# Shaping a helical minibinder against a bacterial Trm112 family protein

This site on a bacterial Trm112 family protein posed a mixed chemical problem. Greasy side chains, mostly on loops, lay among charged groups and exposed backbone, and a binder had to cover the former without stranding the latter away from water. All structures and outcomes here were computed and may not reflect real binding.

Target sequence: MHTKDLFYASLICPITRMPLKLMSQDQVQAINDKINHRAIVTLQKQTVTEIFTNGLTTEDGRYFYRIDDDIPILLPDEAMMES

Starting binder, 94 residues: SEEERRRRRVRRLLRRIIAQFENMAEYYRENYGGDSEAARELYDIFRKGARALEGLARRLESSDEPAEELEREALKAYNDYEPEIAEAAERLAQ

Predicted structure:
């Protein structure tokens, strides 16, 4: 297991305190498709309009967090969810 | 101005890393209570990292140091902590 993968596996969702896992590219594409159809919102119900290339999700798939320049954006205000 | 734009970018970067590390430190402190050596190590690493990045945030606000240099230091610190965290996480899983 690569160092980066081990690091991501140590991370916890700031909202639910569930473990996070790296999203597959199929998962990222599925969420990006929903972003393009305005079906993804922040916790404050603001529509997400910017697609992303890598992300983390909870085991139950309820929350998504983008990884920007290898840095996970683990802020509750920037959490994404299906509307 | 360009420097003001860079400073806002670096402020956002530091906020994101600090929040991540604080969240993780609190998680390991609460969920293991010090009963696991590996979990205590993760707590210590995340806490140390958060304090180091908080130091950079204070420098960003209190000095004339270029934002680009502070950004470089923040990214280097983040990258230096990743392997330490990965190793401790691996030990915790064993």
């Amino acid at each position: 297991m690569h160092t980066k993968d081990l690091f991501y596996a140590s991370l916890i969702c700031p909202i639910t305190r569930m473990p996070l896992k790296l999203m597959s590219q199929d998962q990222v594409q599925a969420i990006n498709d929903k972003i393009n159809h305005r079906a993804i919102v922040t916790l404050q119900k603001q529509t997400v309009t910017e697609i992303f290339t890598n992300g983390l999700t909870t085991e139950d798939g309820r929350y998504f967090y983008r990884i920007d320049d290898d840095i996970p954006i683990l802020l509750p205000d920037e959490a994404m969810m299906e509307s | 101005s360009e420097e003001e734009r860079r400073r806002r970018r670096v402020r956002r970067l530091l906020r994101r890393i600090i929040a991540q590390f604080e969240n993780m430190a609190e998680y390991y402190r609460e969920n293991y209570g010090g009963d696991s050596e590996a979990a205590r190590e993760l707590y210590d690493i995340f806490r140390k990292g958060a304090r180091a990045l908080e130091g950079l945030a204070r420098r960003l606000e209190s000095s004339d140091e270029p934002a680009e240099e502070l950004e470089r230091e923040a990214l280097k610190a983040y990258n230096d902590y990743e392997p330490e965290i990965a190793e401790a996480a691996e030990r915790l899983a064993q």

The binder's first helix lay across the target loops around Ile12 and Ile71, while its third helix met the target helix carrying Lys4 and Phe7. Each round started from the best design so far.

## Round 1: Gln20→Val + Phe46→Tyr

Binder Gln20, in helix 1, rested against target Leu11 and Leu74 and hydrogen-bonded to the Pro72 backbone. Binder Phe46, in helix 2, grazed target Ser10 and Leu11.

The pair was predicted to make a far tighter binder than the start, and both changes were kept. Val20 sat against target Pro72 and Leu74, Tyr46 remained peripheral, and binder Arg15 and Ala19 reached target Leu75. The smaller valine may have let helix 1 settle closer, though neither change was tested alone.

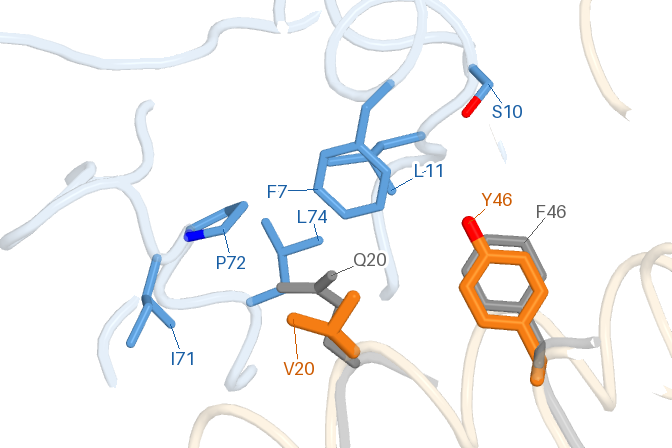
Gln20→Val + Phe46→Tyr, with old side chains gray, new ones orange, and target residues including Phe7, Leu11, Pro72 and Leu74 blue. Dashes in these pictures mark polar contacts in a single prediction; the text counts only contacts that most of the models share.

## Round 2: Arg15→Ile + Glu30→Arg + Tyr46→Met + Glu90→Gln

Binder Arg15 and Glu30 formed salt bridges with target Glu78 and Arg17, respectively. Binder Tyr46 and Glu90 only brushed the target.

Predicted binding remained comparable, and the changes were dropped. Ile15 preserved packing against target Leu75, while Arg30 reached the backbone of target Arg17 despite their like charges. The lost salt bridges may have been worth little, as is common near solvent.

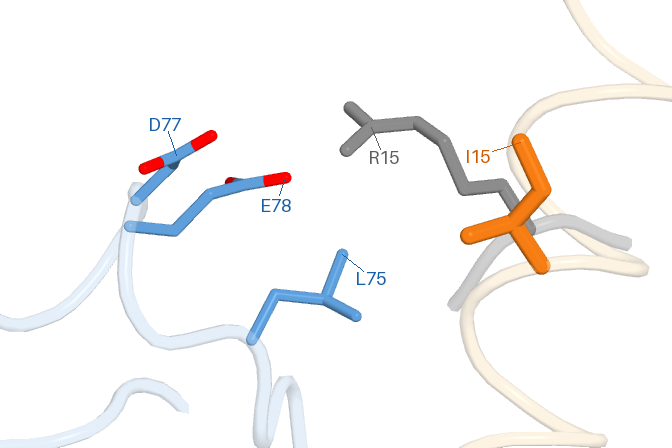
Arg15→Ile beside target Leu75, Asp77 and Glu78.

## Round 3: Ala19→Pro + Tyr46→Asn + Tyr78→His + Ala89→Gly

Binder Tyr78, in helix 3, lay against target Phe7, Asp70 and Ile71 and hydrogen-bonded to the Asp70 backbone. Binder Ala19 touched target Leu75, while Tyr46 and Ala89 were marginal.

Carrying these changes, the binder was greatly impaired in modelled binding and was set aside. His78 only skimmed the tyrosine's former partners. That lost packing could explain the result, but proline and glycine also tend to destabilize helices.

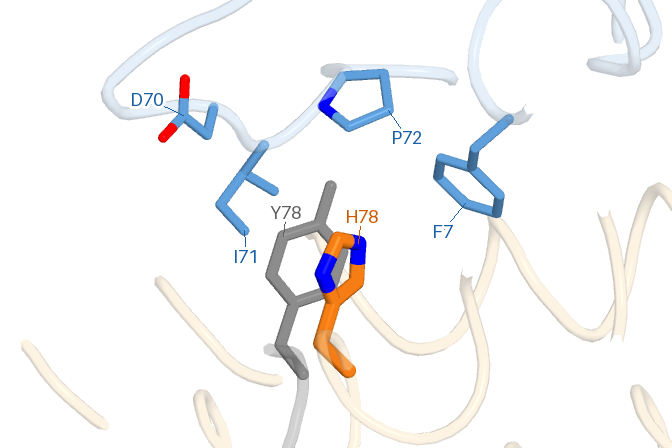
Tyr78→His among target Phe7, Asp70, Ile71 and Pro72.

## Round 4: Asn23→Asp + Tyr28→Ser + Leu75→His + Tyr78→Glu

Binder Asn23 touched target Pro14, and binder Tyr78 bridged target Phe7 and Ile71. The binder's Tyr28 and Leu75 made only glancing contact.

The complex was predicted to be far looser than with the best design so far, and nothing was kept. No reliable binding arrangement emerged. Putting glutamate between nonpolar side chains, near target Asp70, was one plausible cause.

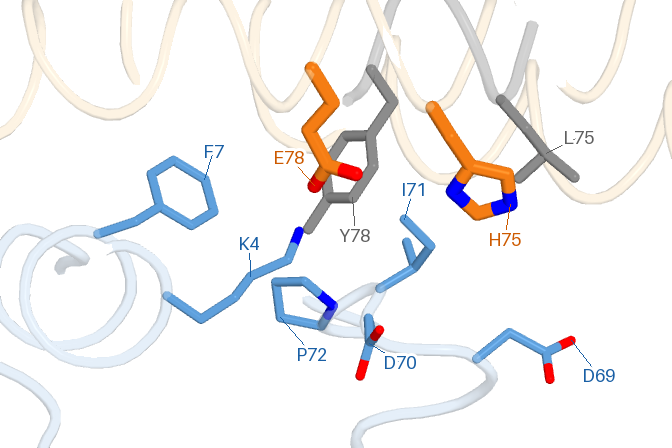
Tyr78→Glu + Leu75→His with target Phe7, Asp69, Asp70 and Ile71.

## Round 5: Ile17→Lys

Binder Ile17, in helix 1, leaned on target Ile71.

The change severely compromised predicted affinity and was discarded. Lys17 still reached Ile71, but binder Tyr78 lost both its packing there and its backbone hydrogen bond. A charge in this greasy spot probably disturbed the neighboring fit.

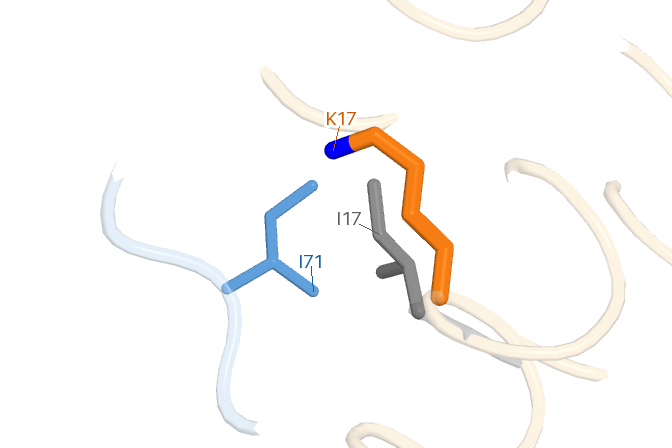
Ile17→Lys next to target Ile71.

## Round 6: Asn23→Leu

Binder Asn23, farther along helix 1, made steady contact only with target Pro14.

Leucine was predicted to give a tighter binder and was carried forward. It nestled among target Ile12, Pro14, Arg17 and Leu74. Similar in size to asparagine, it likely covered this largely nonpolar patch without the cost of stripping water from an amide.

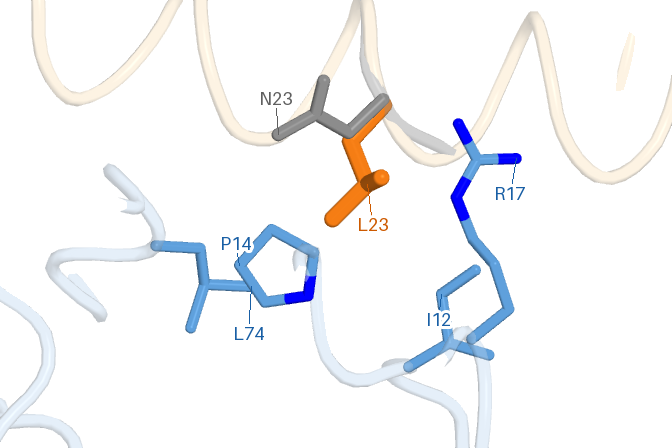
Asn23→Leu with target Ile12, Pro14, Arg17 and Leu74.

## Round 7: Leu13→Phe + Glu26→Met + Tyr46→Asp + Ala89→Lys

Binder Leu13 touched target Ile71. Binder Glu26 grazed target Arg17, and Tyr46 and Ala89 both grazed target Ser10.

Computed binding deteriorated sharply, so the set was dropped. Phe13, Met26 and Lys89 all made contact, but binder Val20 left target Pro72 and binder Tyr78 lost packing against target Asp70. Aspartate at a formerly aromatic position may have upset the helical bundle, though the contacts did not single out a cause.

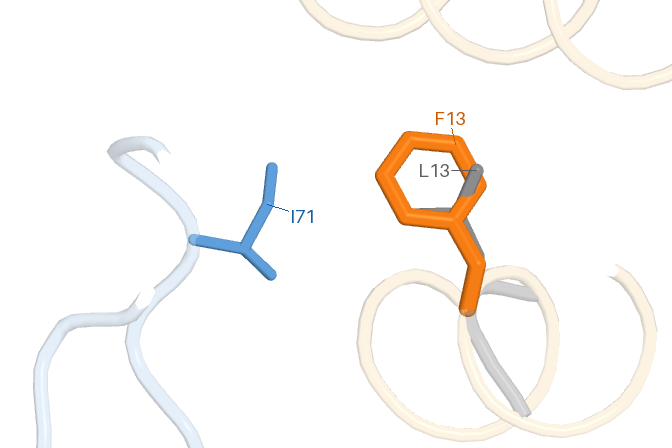
Leu13→Phe beside target Ile71.

## Round 8: Leu75→Phe + Asn79→Asp

In helix 3, binder Leu75 just reached target Ile71, and Asn79 just reached target Lys4.

With this pair, the binder was about unchanged in predicted binding, and the best design so far stood. Phe75 lay against target Asp69 and Ile71, while Asp79 still hardly engaged Lys4. Extra contact brought no evident gain.

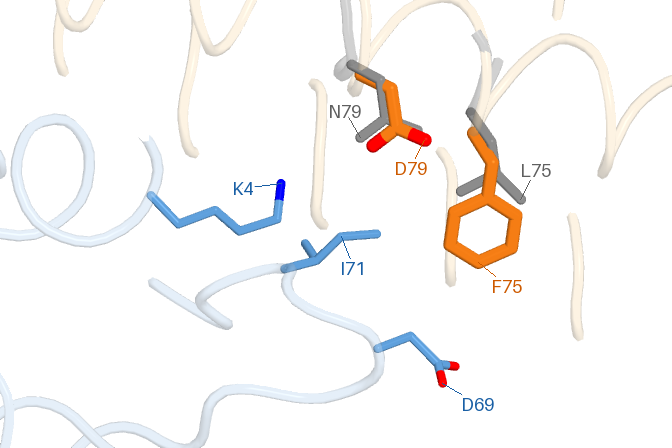
Leu75→Phe + Asn79→Asp near target Lys4, Asp69 and Ile71.

## Round 9: Ile17→Met + Tyr78→Phe

Binder Ile17 and Tyr78 both contacted target Ile71, and the tyrosine also bonded to the target's Asp70 backbone.

The modelled complex was about as tight as before, and neither change was adopted. Met17 retained its partner, and Phe78 fitted against target Phe7, Ile71 and Pro72 without the hydrogen bond. This suggested that the ring mattered more than its hydroxyl.

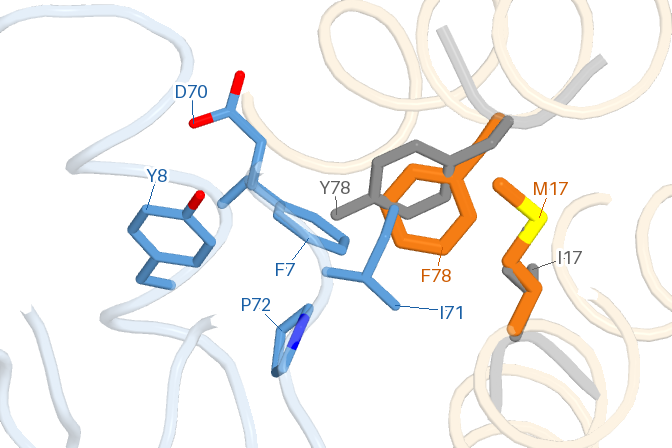
Tyr78→Phe + Ile17→Met with target Phe7, Asp70, Ile71 and Pro72.

## Round 10: Tyr27→Gln

Binder Tyr27, late in helix 1, covered target Ile12.

The change reduced expected affinity, so tyrosine stayed. Gln27 still touched Ile12, but a flexible, polar amide probably shielded it less well than a broad ring.

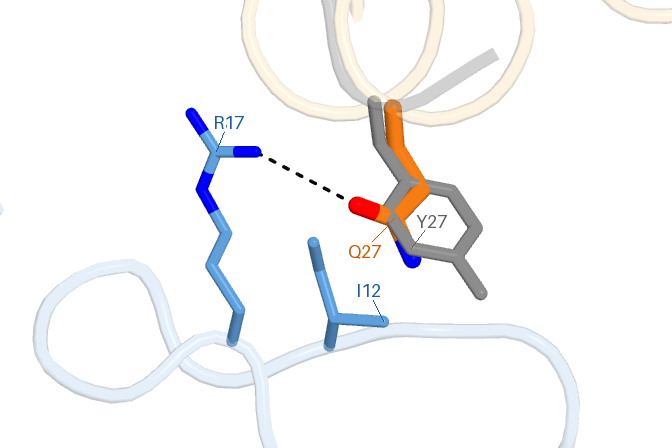
Tyr27→Gln near target Ile12 and Arg17.

## Round 11: Val20→Phe + Met24→His

Binder Val20 met target Pro72 and Leu74, and Met24, a turn away, met target Leu11 and Ile12.

The pair made the binder neither tighter nor looser in the prediction and was not kept. Phe20 reached target Phe7, and His24 hydrogen-bonded to the target's Ile12 backbone. Losses elsewhere, including binder Leu23 against target Leu74, may have offset these gains.

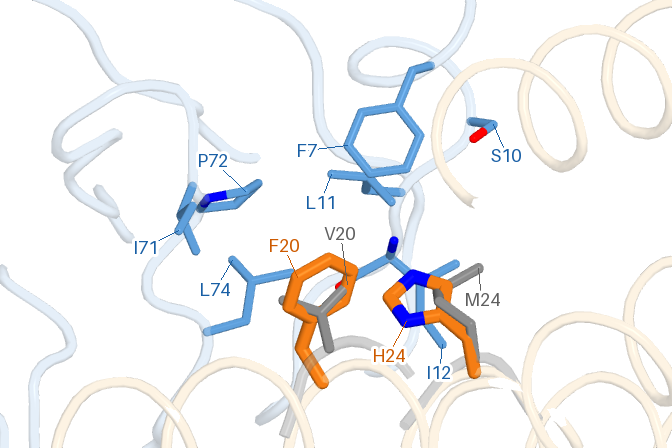
Val20→Phe + Met24→His with target Phe7, Leu11, Ile12, Pro72 and Leu74.

## Round 12: Leu23→Met + Tyr27→Ser + Tyr78→Ile + Asn79→Asp

Binder Leu23 and Tyr27 shared target Ile12. Binder Tyr78 spanned target Phe7 and Ile71, with Asn79 close to target Lys4.

Predicted binding fell steeply, and the variant was discarded. It could not be placed on the target with confidence. Removing aromatic rings from both contact helices was a likely cause, consistent with round 10.

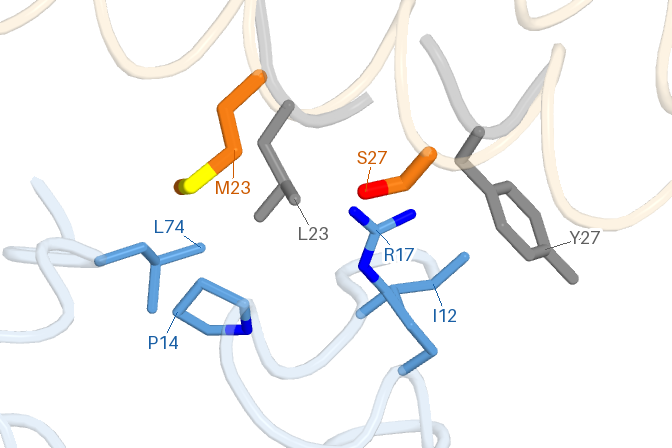
Leu23→Met + Tyr27→Ser with target Ile12, Pro14, Arg17 and Leu74.

## Round 13: Leu75→Phe + Asn79→Asp + Glu82→Thr + Ala89→Leu

Binder Glu82 lay against target Lys4 and Phe7 and bonded to the Lys4 backbone. Binder Leu75, Asn79 and Ala89 lightly touched target Ile71, Lys4 and Ser10, respectively.

Carrying all four changes, the binder improved in predicted binding and became the best design so far. Phe75 met target Asp69 and Ile71, Asp79 formed a salt bridge with target Lys4, Thr82 kept the glutamate's packing partners, and Leu89 reached target Leu6 and Ser10.

Because the first two changes were neutral in round 8, the gain apparently needed Thr82, Leu89 or both. Threonine may have freed Lys4 to pair with Asp79, while leucine extended the nonpolar cover.

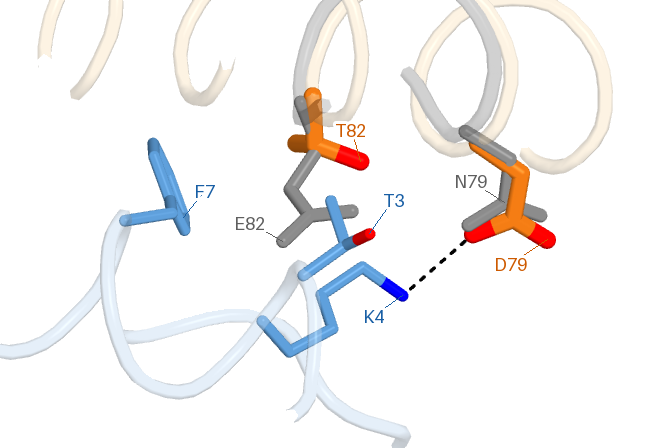
Glu82→Thr + Asn79→Asp beside target Thr3, Lys4 and Phe7.

## Round 14: Leu13→Ile + Phe75→Lys + Tyr78→Arg + Leu89→Phe

Binder Phe75 and Tyr78 pressed on target Ile71, which binder Leu13 now only grazed. Binder Leu89 covered target Leu6 and Ser10.

The complex was expected to be far looser, and the changes were rejected. There was no dependable arrangement to inspect, but placing positive charges around target Ile71 plausibly cost more than the nearby aspartates could repay.

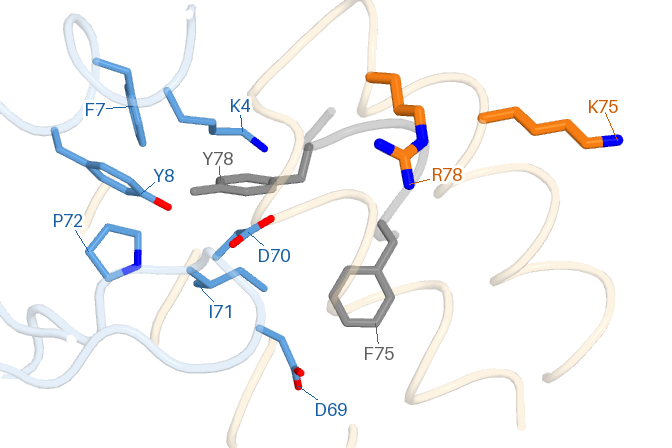
Tyr78→Arg + Phe75→Lys, overlaid on the earlier design's pose, with target Phe7, Asp69, Asp70 and Ile71.

## Round 15: Ile17→Val + Leu23→Gly + Tyr78→Phe + Pro83→Met

Binder Ile17 and Tyr78 contacted target Ile71, and Leu23 filled the patch around target Pro14. Binder Pro83 had no stable partner.

The changes spared predicted affinity but were not adopted. Val17 and Phe78 held on to Ile71, Gly23 lost the leucine's contacts, and Met83 reached target Thr3 and Lys4. Given round 6, tolerating glycine was surprising, and new packing elsewhere may have compensated.

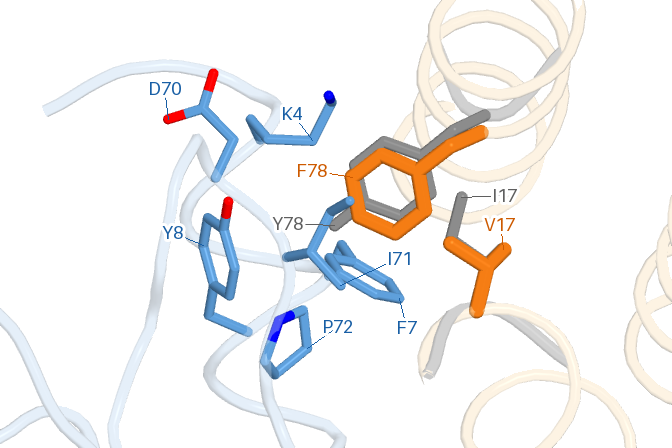
Tyr78→Phe + Ile17→Val with target Phe7, Asp70, Ile71 and Pro72.

## Round 16: Val20→Phe + Phe75→Lys + Ile85→Phe + Ala86→His

Binder Val20 touched target Pro72 and Leu74, and Phe75 touched target Asp69 and Ile71. Binder Ile85 rested on target Phe7, with Ala86 near target Leu6.

The set was predicted to make a looser binder and was dropped. Lys75 and His86 found no lasting partners. Phe85 contacted target Phe7, but binder Tyr46 and Tyr78 lost it, suggesting that added bulk displaced existing packing.

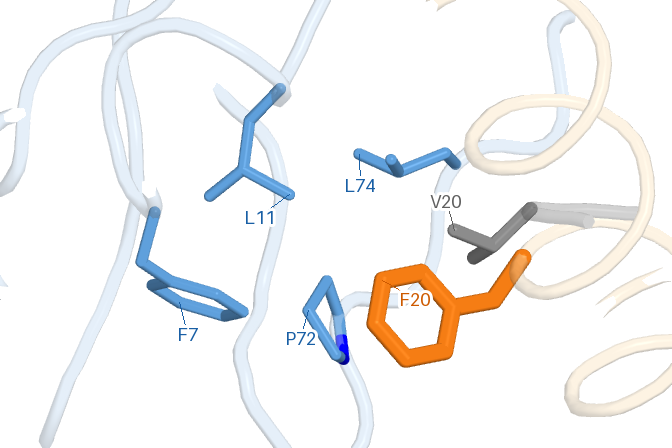
Val20→Phe among target Phe7, Leu11, Pro72 and Leu74.

## The resulting design

The best design overall came from round 13 and was predicted to bind far better than the start, with a confidently modelled interface. It carried Gln20→Val + Asn23→Leu + Phe46→Tyr + Leu75→Phe + Asn79→Asp + Glu82→Thr + Ala89→Leu.

Final sequence: SEEERRRRRVRRLLRRIIAVFELMAEYYRENYGGDSEAARELYDIYRKGARALEGLARRLESSDEPAEELEREAFKAYDDYTPEIAEALERLAQ

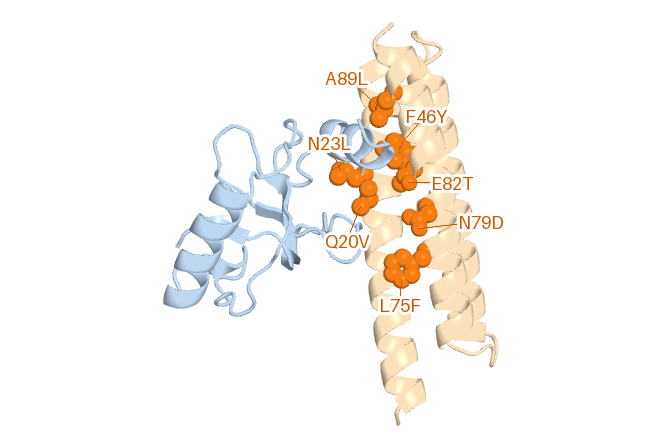
The final complex, with the target pale blue, the binder pale orange and side chains that differ from the start as orange spheres.

## What this target wants

The predictions favored nonpolar cover over target Phe7 and Ile71, with tyrosine or phenylalanine at binder position 78 and a hydrophobic side chain at 17. Over target Ile12 and Pro14, they preferred leucine to asparagine at binder position 23 and tyrosine to glutamine at 27. Compact Val20 and the helix 3 set of Phe75, Asp79, Thr82 and Leu89 were favored too, though only in combinations.

The clearest things to avoid in the binder were lysine at 17 and losing the ring at 27. Histidine, isoleucine or a charge at 78, lysine at 75, and small polar residues at 46 appeared only in sets predicted to bind worse, so their individual costs remained uncertain. Bulkier side chains offered no predicted benefit when their new contacts came at the expense of the central packing.